# Tuning a minibinder against a bacterial S4 domain protein

The target was a bacterial RNA-binding S4 domain-containing protein, of which the sequence below may represent a single domain. Its site combined a small hydrophobic patch with loops and helices rich in charged side chains.

Target sequence: MQTSQVKIATEFIKLDALLKFSGVMETGGEAKEAIQGGKVRVNGEVCTMRGKKLRPGDVVELSGVRLTVQ

Starting minibinder, 91 residues: NRRRRRRIRRRLMRIHRRIARPLMRIAALLARRQGSEVYNIVRQHLVQAEDVIDHMEEEPERTIEEIVEEILDYIRLAIETLIRFLRRLLQ

Backbone model:
Amino acid sequence: MQTSQVKIATEFIKLDALLKFSGVMETGGEAKEAIQGGKVRVNGEVCTMRGKKLRPGDVVELSGVRLTVQ
Amino acid sequence: NRRRRRRIRRRLMRIHRRIARPLMRIAALLARRQGSEVYNIVRQHLVQAEDVIDHMEEEPERTIEEIVEEILDYIRLAIETLIRFLRRLLQ
């Protein structure tokens, strides 16, 4: 399990933007497919919403990578 | 309608990319002197502006004006970040 911290400069970041910003996904299309395909968990639960707002403390998991929003 | 909204999305994405490229180049230049923080913050704001454009077809309840205002807010934040770091460099 690879764990990374992602600092955000705004109140929140949307889920697909987080995946693209963190480098886990290169394109919005890749992020969309992974999220809508049920491969992404937010705070332990599968999330299929590309626009899910993530705030400091939220945890996103995908393919053995854990991203913690700061 | 959907067709008009899709056409506007395409135009907005093209405009965004033409704005974002030089802003990222400036951020990279500043980062060579001041570290990667400026680059990461500017990139984060520009990625979020792009995301607003990507979602506009899925949010028909939002007006084009509301969408453009949010895009411009992120662009403003990116530019303000560049200005802040440039001022820091010149002190």
């Amino acid at each position: 399990m690879q764990t990374s911290q992602v600092k955000i400069a705004t109140e929140f970041i949307k889920l697909d933007a987080l995946l693209k910003f963190s480098g886990v996904m290169e394109t919005g299309g890749e992020a969309k497919e992974a999220i809508q395909g049920g491969k992404v968990r937010v705070n332990g639960e599968v999330c299929t919403m590309r626009g899910k707002k993530l705030r400091p403390g939220d945890v996103v998991e995908l393919s053995g990578v854990r991203l913690t929003v700061q | 309608n959907r067709r008009r909204r899709r056409r506007i999305r395409r135009r907005l994405m093209r405009i965004h990319r033409r704005i974002a490229r030089p802003l990222m180049r400036i951020a990279a230049l500043l980062a060579r002197r001041q570290g990667s923080e400026v680059y990461n913050i500017v990139r984060q704001h520009l990625v979020q502006a792009e995301d607003v454009i990507d979602h506009m077809e899925e949010e028909p309840e939002r007006t084009i004006e509301e969408i453009v205002e949010e895009i411009l807010d992120y662009i403003r934040l990116a530019i303000e970040t560049l200005i802040r770091f440039l001022r820091r460099l010149l002190q």

The binder lay against the site with its second helix. The early part of that helix met target I8, A9, I13, A17 and F21, while later turns faced target D16, K20 and R50. Each variant was made from the best design so far, called the baseline, and compared with it. All structures and changes in binding here were computed, not measured.

## 1. H55R

Binder H55, on helix 2, formed a hydrogen bond with target D16 and rested against target R50. With arginine in its place, computed binding went up sharply, and the variant became the baseline.

R55 formed a salt bridge with target D16 and kept the contact with target R50, despite sitting near the positive target K14. Elsewhere, binder E58 gained a hydrogen bond to target Q36, binder E70 paired with target K14, and binder Q44 lost its packing against target A9. The new charge pairs probably outweighed the costs.

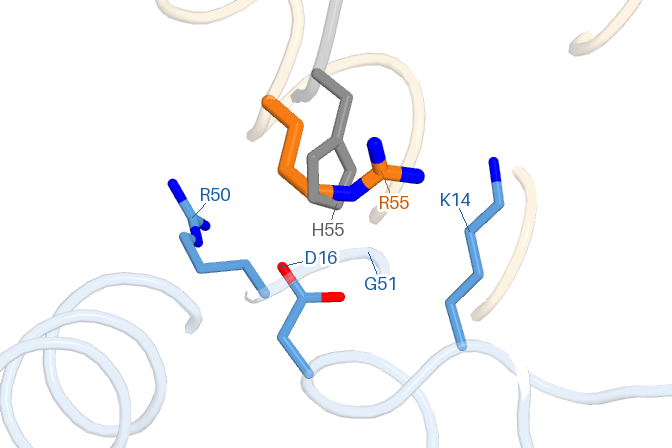
H55R, with the old side chain in gray, the new one in orange, and target K14, D16, R50 and G51 in blue. The close-ups each come from a single predicted structure, whose polar contacts are dashed; the text counts only contacts that most of the models share.

## 2. E50W

In the baseline, binder E50 on helix 2 only grazed target K20. Tryptophan here was predicted to weaken binding greatly.

The variant could not be placed reliably on the target, so its contacts were unknown. A glutamate can attract a lysine without close contact, and losing that attraction or adding a bulky ring may have been the problem.

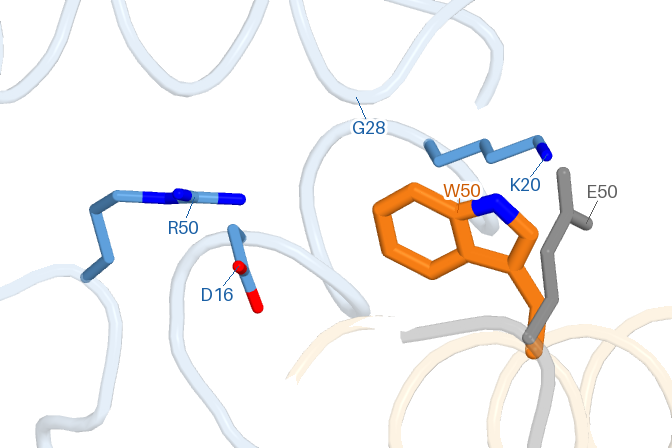
E50W beside target D16, K20, G28 and R50.

## 3. Q48F

Binder Q48, on helix 2, hydrogen-bonded to target T10 and leaned on target I13. The phenylalanine variant came out far behind in the prediction.

No dependable bound structure emerged. Phenylalanine might seem a good neighbor for isoleucine, but it cannot hydrogen-bond to threonine as glutamine does, and its rigid ring may not have fitted.

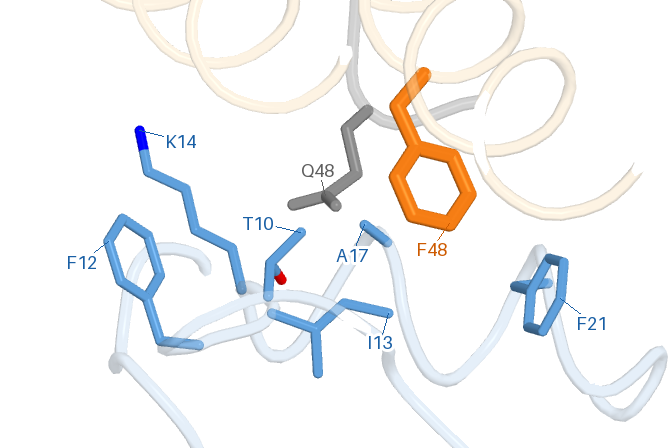
Q48F with target T10, F12, I13 and A17 among its neighbors.

## 4. E70Y

From helix 3, binder E70 made a salt bridge with target K14. The predicted effect of substituting tyrosine was strongly negative.

The binding arrangement became uncertain. Tyrosine is polar but uncharged, so the likely cost was the loss of a negative partner for the lysine.

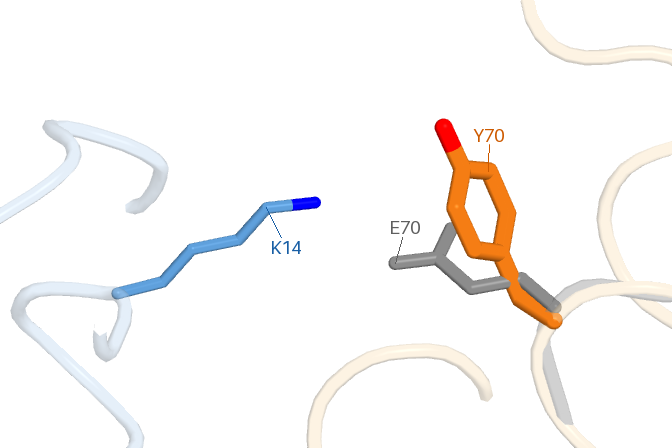
E70Y near target K14, with the variant laid onto the baseline's pose.

## 5. R43F+Q44V+H45I

These three binder residues sat side by side on helix 2. R43 lay against target F21 and hydrogen-bonded to its backbone. Q44 bonded to the backbone of target K7 and A9 and touched target I8 and F21, while H45 brushed target A9 and T10. Together, the substitutions were expected to hurt badly.

The resulting complex was too uncertain to interpret. The three nonpolar side chains could not supply the old hydrogen bonds, but no single substitution could be blamed.

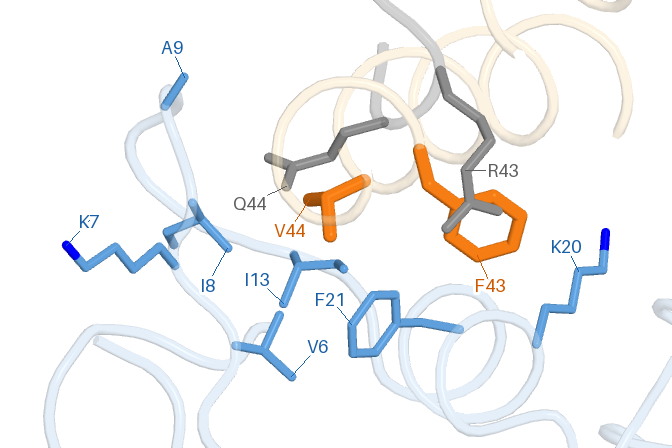
Q44V and R43F with target K7, I8, A9, I13 and F21.

## 6. R43I

This substitution changed binder R43 alone, the residue that engaged target F21 through both packing and a backbone hydrogen bond. Computed binding went down.

I43 still touched target F21, but the hydrogen bond was gone. That suggests arginine's polar tip contributed something that hydrophobic contact alone did not replace.

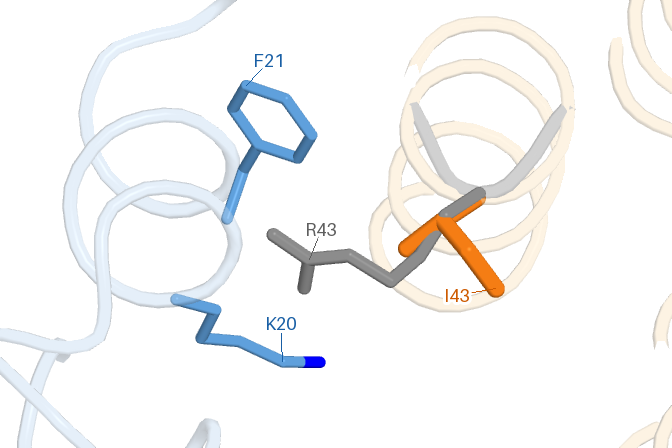
R43I next to target K20 and F21.

## 7. V47Y+D51R+E58Q

On helix 2, binder V47 nestled among target A17, K20 and F21, and binder D51 touched target A17 close to the like-charged target D16. Binder E58 formed salt bridges with target K32 and R50 and a hydrogen bond with target Q36. The combination was predicted to weaken binding severely.

It yielded no trustworthy placement. Tyrosine may have crowded the valine's space, arginine may have been repelled by nearby positive residues, and glutamine gave up a charge. These effects could not be separated.

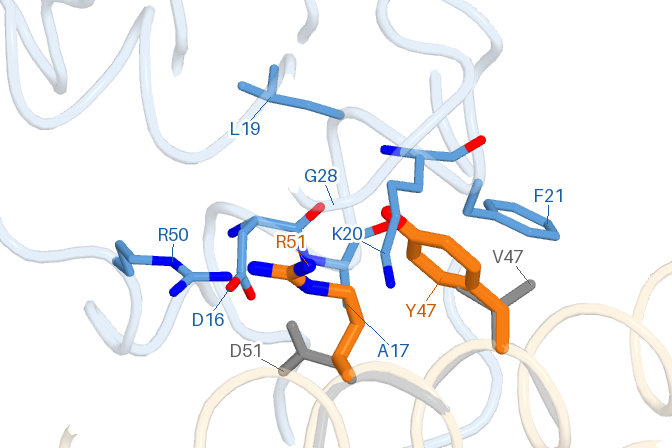
D51R and V47Y laid onto the baseline's pose, near target D16, A17, K20 and F21.

## 8. R55A

Binder R55 paired with target D16 and lay along target R50. Cutting it back to alanine had a large negative predicted effect.

A55 scarcely reached target R50 and no longer engaged target D16. The links from binder E58 to target Q36 and from binder E70 to target K14 also vanished. Both had arrived with H55R, so the arginine probably helped hold a wider polar network in place.

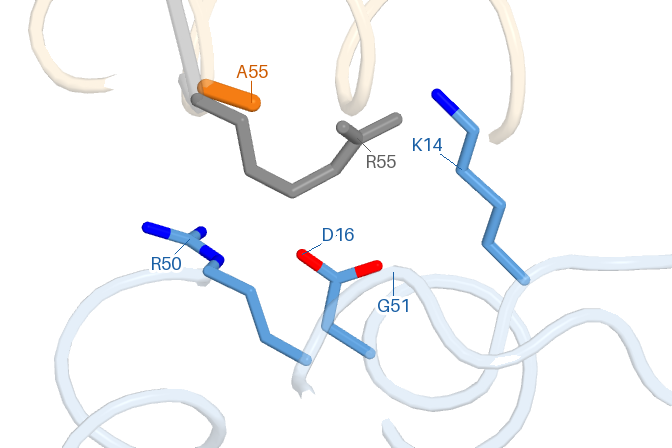
R55A among target K14, D16, R50 and G51.

## 9. Q44M

Binder Q44 hydrogen-bonded to the backbone of target K7 and A9, beside target I8 and F21. The methionine variant came out ahead in the prediction, making H55R+Q44M the baseline.

M44 settled against target I8, I13 and F21. The backbone hydrogen bonds were lost, as was the one between binder E58 and target Q36. A flexible, nonpolar side chain apparently suited this hydrophobic patch well enough to compensate.

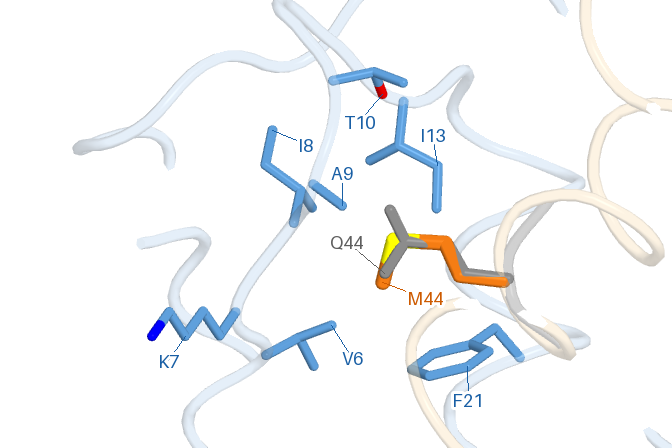
Q44M with target K7, I8, A9, I13 and F21.

## 10. E70K

This substitution reversed the charge of binder E70, the salt-bridge partner of target K14. Computed binding dropped steeply.

The prediction did not settle on a clear complex. A lysine would be expected to repel target K14, and together with E70Y, the result pointed to a need for negative charge here.

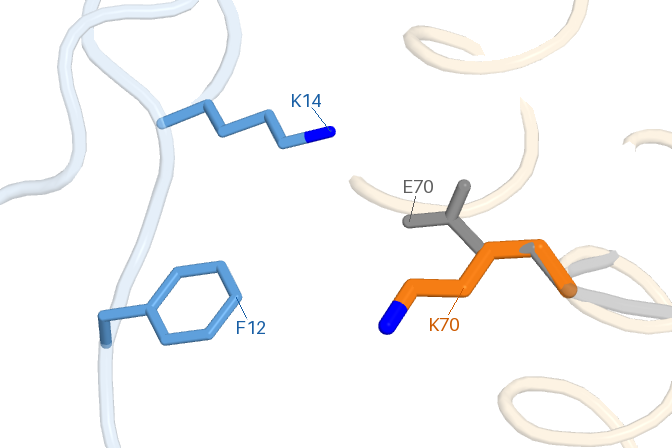
E70K laid onto the baseline's pose, beside target F12 and K14.

## 11. M44L+R55E+E58D

Binder M44 contacted target I8, I13 and F21, binder R55 paired with target D16, and binder E58 bridged to target K32 and R50. Changing all three put the variant far behind in the prediction.

Its contacts could not be assigned with confidence. R55E was a plausible culprit because it would set an acid against target D16, although it was never tested alone.

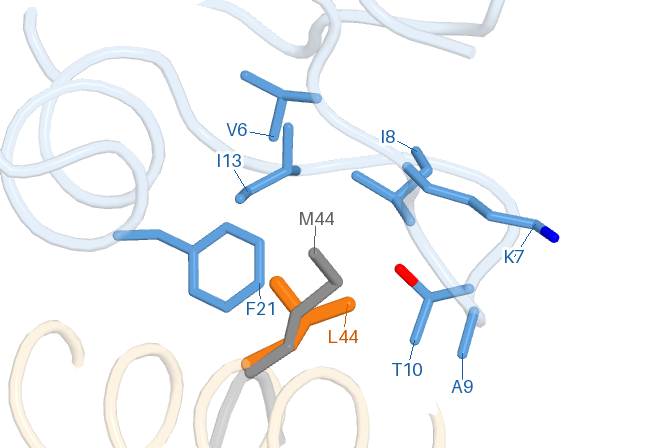
M44L facing target I8, I13, F21 and nearby residues.

## 12. I41V+E50Q+E70Q

Binder I41, on helix 2, rested on target A9. Binder E50 lightly touched target K20, and binder E70 paired with target K14. The joint predicted effect was strongly negative.

No reliable binding geometry was found. These substitutions changed shape very little but removed two negative charges facing target lysines. That explanation fits the earlier results at both positions, though the shorter V41 may also have mattered.

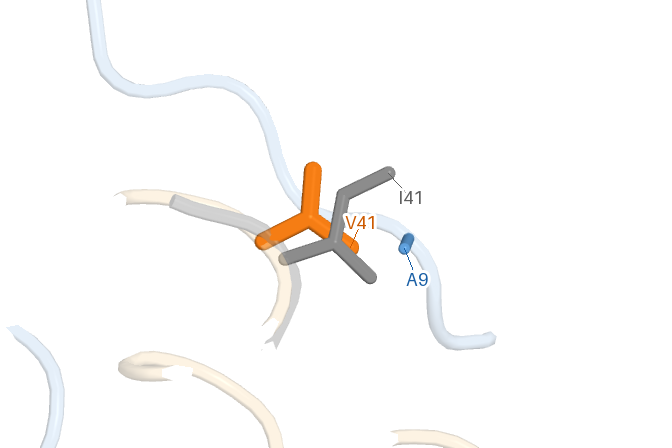
I41V beside target A9.

## 13. D54H

Binder D54, on helix 2, formed a salt bridge with target R50 while sitting near the negative target D16. Histidine was expected to hurt binding considerably.

The variant's position on the target was left in doubt. Any relief from repulsion was perhaps outweighed by the lost salt bridge or the larger ring.

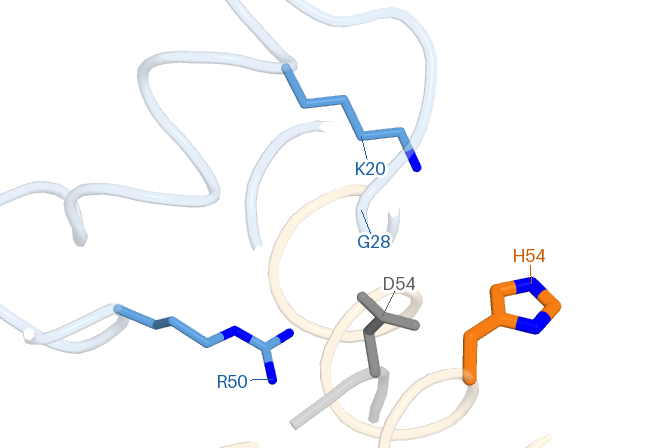
D54H near target K20, G28 and R50.

## 14. V47L

Binder V47 fitted against target A17, K20 and F21. Leucine, one carbon larger, was predicted to weaken binding.

L47 kept only the contact with target F21. Valine branches right next to the backbone and leucine one carbon farther out, so shape probably mattered here as well as hydrophobicity.

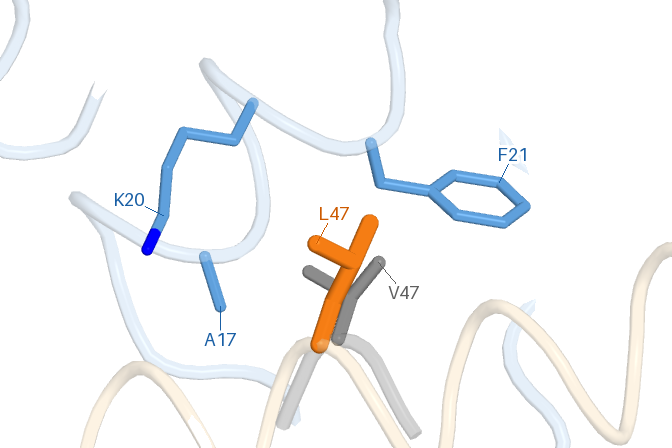
V47L with target A17, K20 and F21.

## 15. E50W+D51M+R55Y

Binder E50 skimmed target K20, binder D51 touched target A17 near target D16, and binder R55 formed its salt bridge with that same aspartate. With all three replaced, computed binding fell a long way.

There was no convincing complex to inspect. E50W had already been unfavorable alone, and tyrosine could not reproduce arginine's charge, so the result said little about D51M.

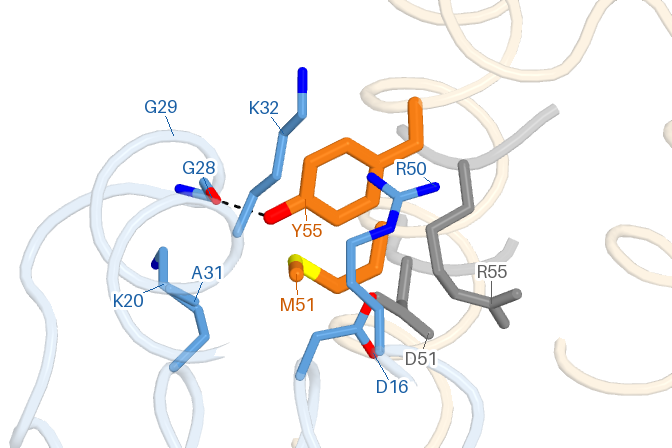
R55Y and D51M amid target D16, K20, K32 and R50.

## 16. R55W

Here only binder R55 changed, the residue that paired with target D16 and lay against target R50. The tryptophan variant came out far behind in the prediction.

W55 hydrogen-bonded to target D16 and contacted target R50 and G51. Like the original histidine, it offered a ring and a hydrogen bond but no salt bridge, which suggests that positive charge was central to arginine's advantage.

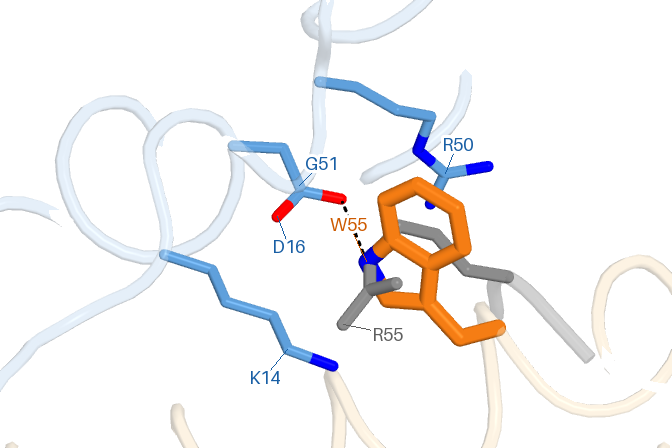
R55W among target K14, D16, R50 and G51.

## 17. Q48R

Binder Q48 still bonded to target T10 and touched target I13. Arginine at this position was predicted to weaken binding greatly.

The bound arrangement was unresolved. Arginine can donate hydrogen bonds, but it is longer than glutamine and charged. Taken with Q48F, this suggested a position with little tolerance for larger side chains.

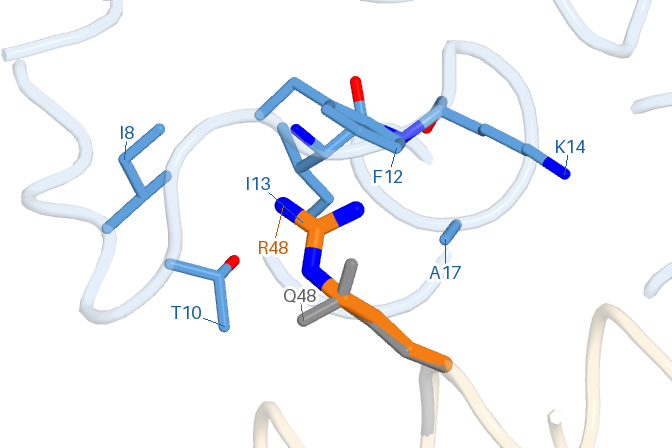
Q48R laid onto the baseline's pose, near target T10, F12, I13 and K14.

## 18. V47I+D51S+E58D

Binder V47 contacted target A17, K20 and F21, binder D51 sat on target A17 near target D16, and binder E58 paired with target K32 and R50. The predicted effect was large and positive, and all three substitutions joined the baseline.

I47 kept valine's contacts, perhaps because isoleucine also branches next to the backbone. S51 stayed against target A17, hydrogen-bonded to target K20 and removed a negative charge near target D16. D58 kept the salt bridge to target R50, lost target K32 and regained the hydrogen bond to target Q36. Binder R55 also picked up target G51. Better fit and less repulsion were plausible causes, but no substitution could be credited individually.

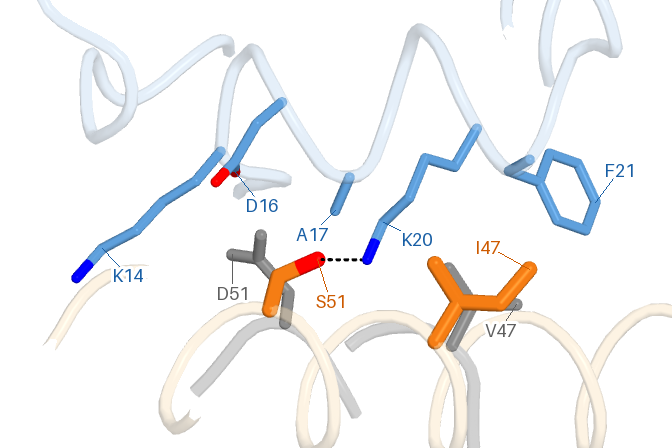
V47I and D51S with target K14, D16, A17, K20 and F21.

## The resulting design

The best design carried Q44M+V47I+D51S+H55R+E58D. It came out far ahead of the start in the prediction, and its interface was modelled with confidence.

Final sequence: NRRRRRRIRRRLMRIHRRIARPLMRIAALLARRQGSEVYNIVRMHLIQAESVIDRMEDEPERTIEEIVEEILDYIRLAIETLIRFLRRLLQ

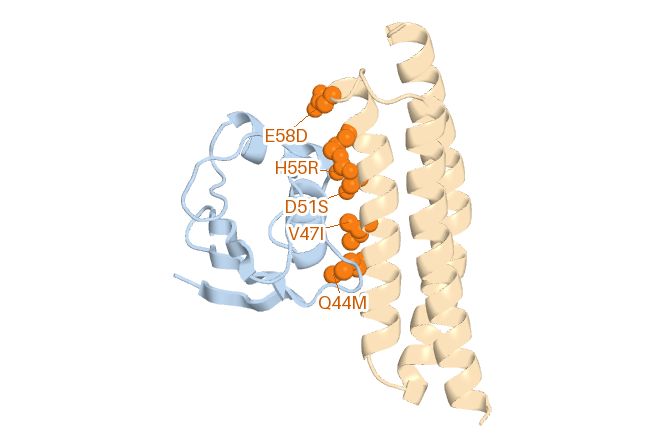
The whole final complex, with the target in pale blue, the binder in pale orange and side chains that differ from the start as orange spheres.

## What this target wants from a binder

The predictions favored a helix with well-shaped nonpolar side chains over the hydrophobic patch. Methionine at binder position 44 covered target I8, I13 and F21, valine or isoleucine at 47 met target A17, K20 and F21, and binder I41 rested on target A9. Hydrogen bonds bordered this patch, from binder R43 to the backbone of target F21 and from binder Q48 to target T10.

Over the rest of the site, they favored complementary charges, most clearly arginine at binder position 55 for target D16 and glutamate at 70 for target K14. In the final model, acids at binder positions 50 and 54 paired with target K20, and another at 58 paired with target R50. A small, neutral serine appeared to suit position 51, though it was tested only in combination.

The changes to avoid, according to the predictions, were removing the charge at binder positions 54, 55 or 70, adding bulk at 48 or 50, giving up the hydrogen bond at 43, and using leucine at 47. Every variant that introduced an aromatic side chain also came out behind in computed binding.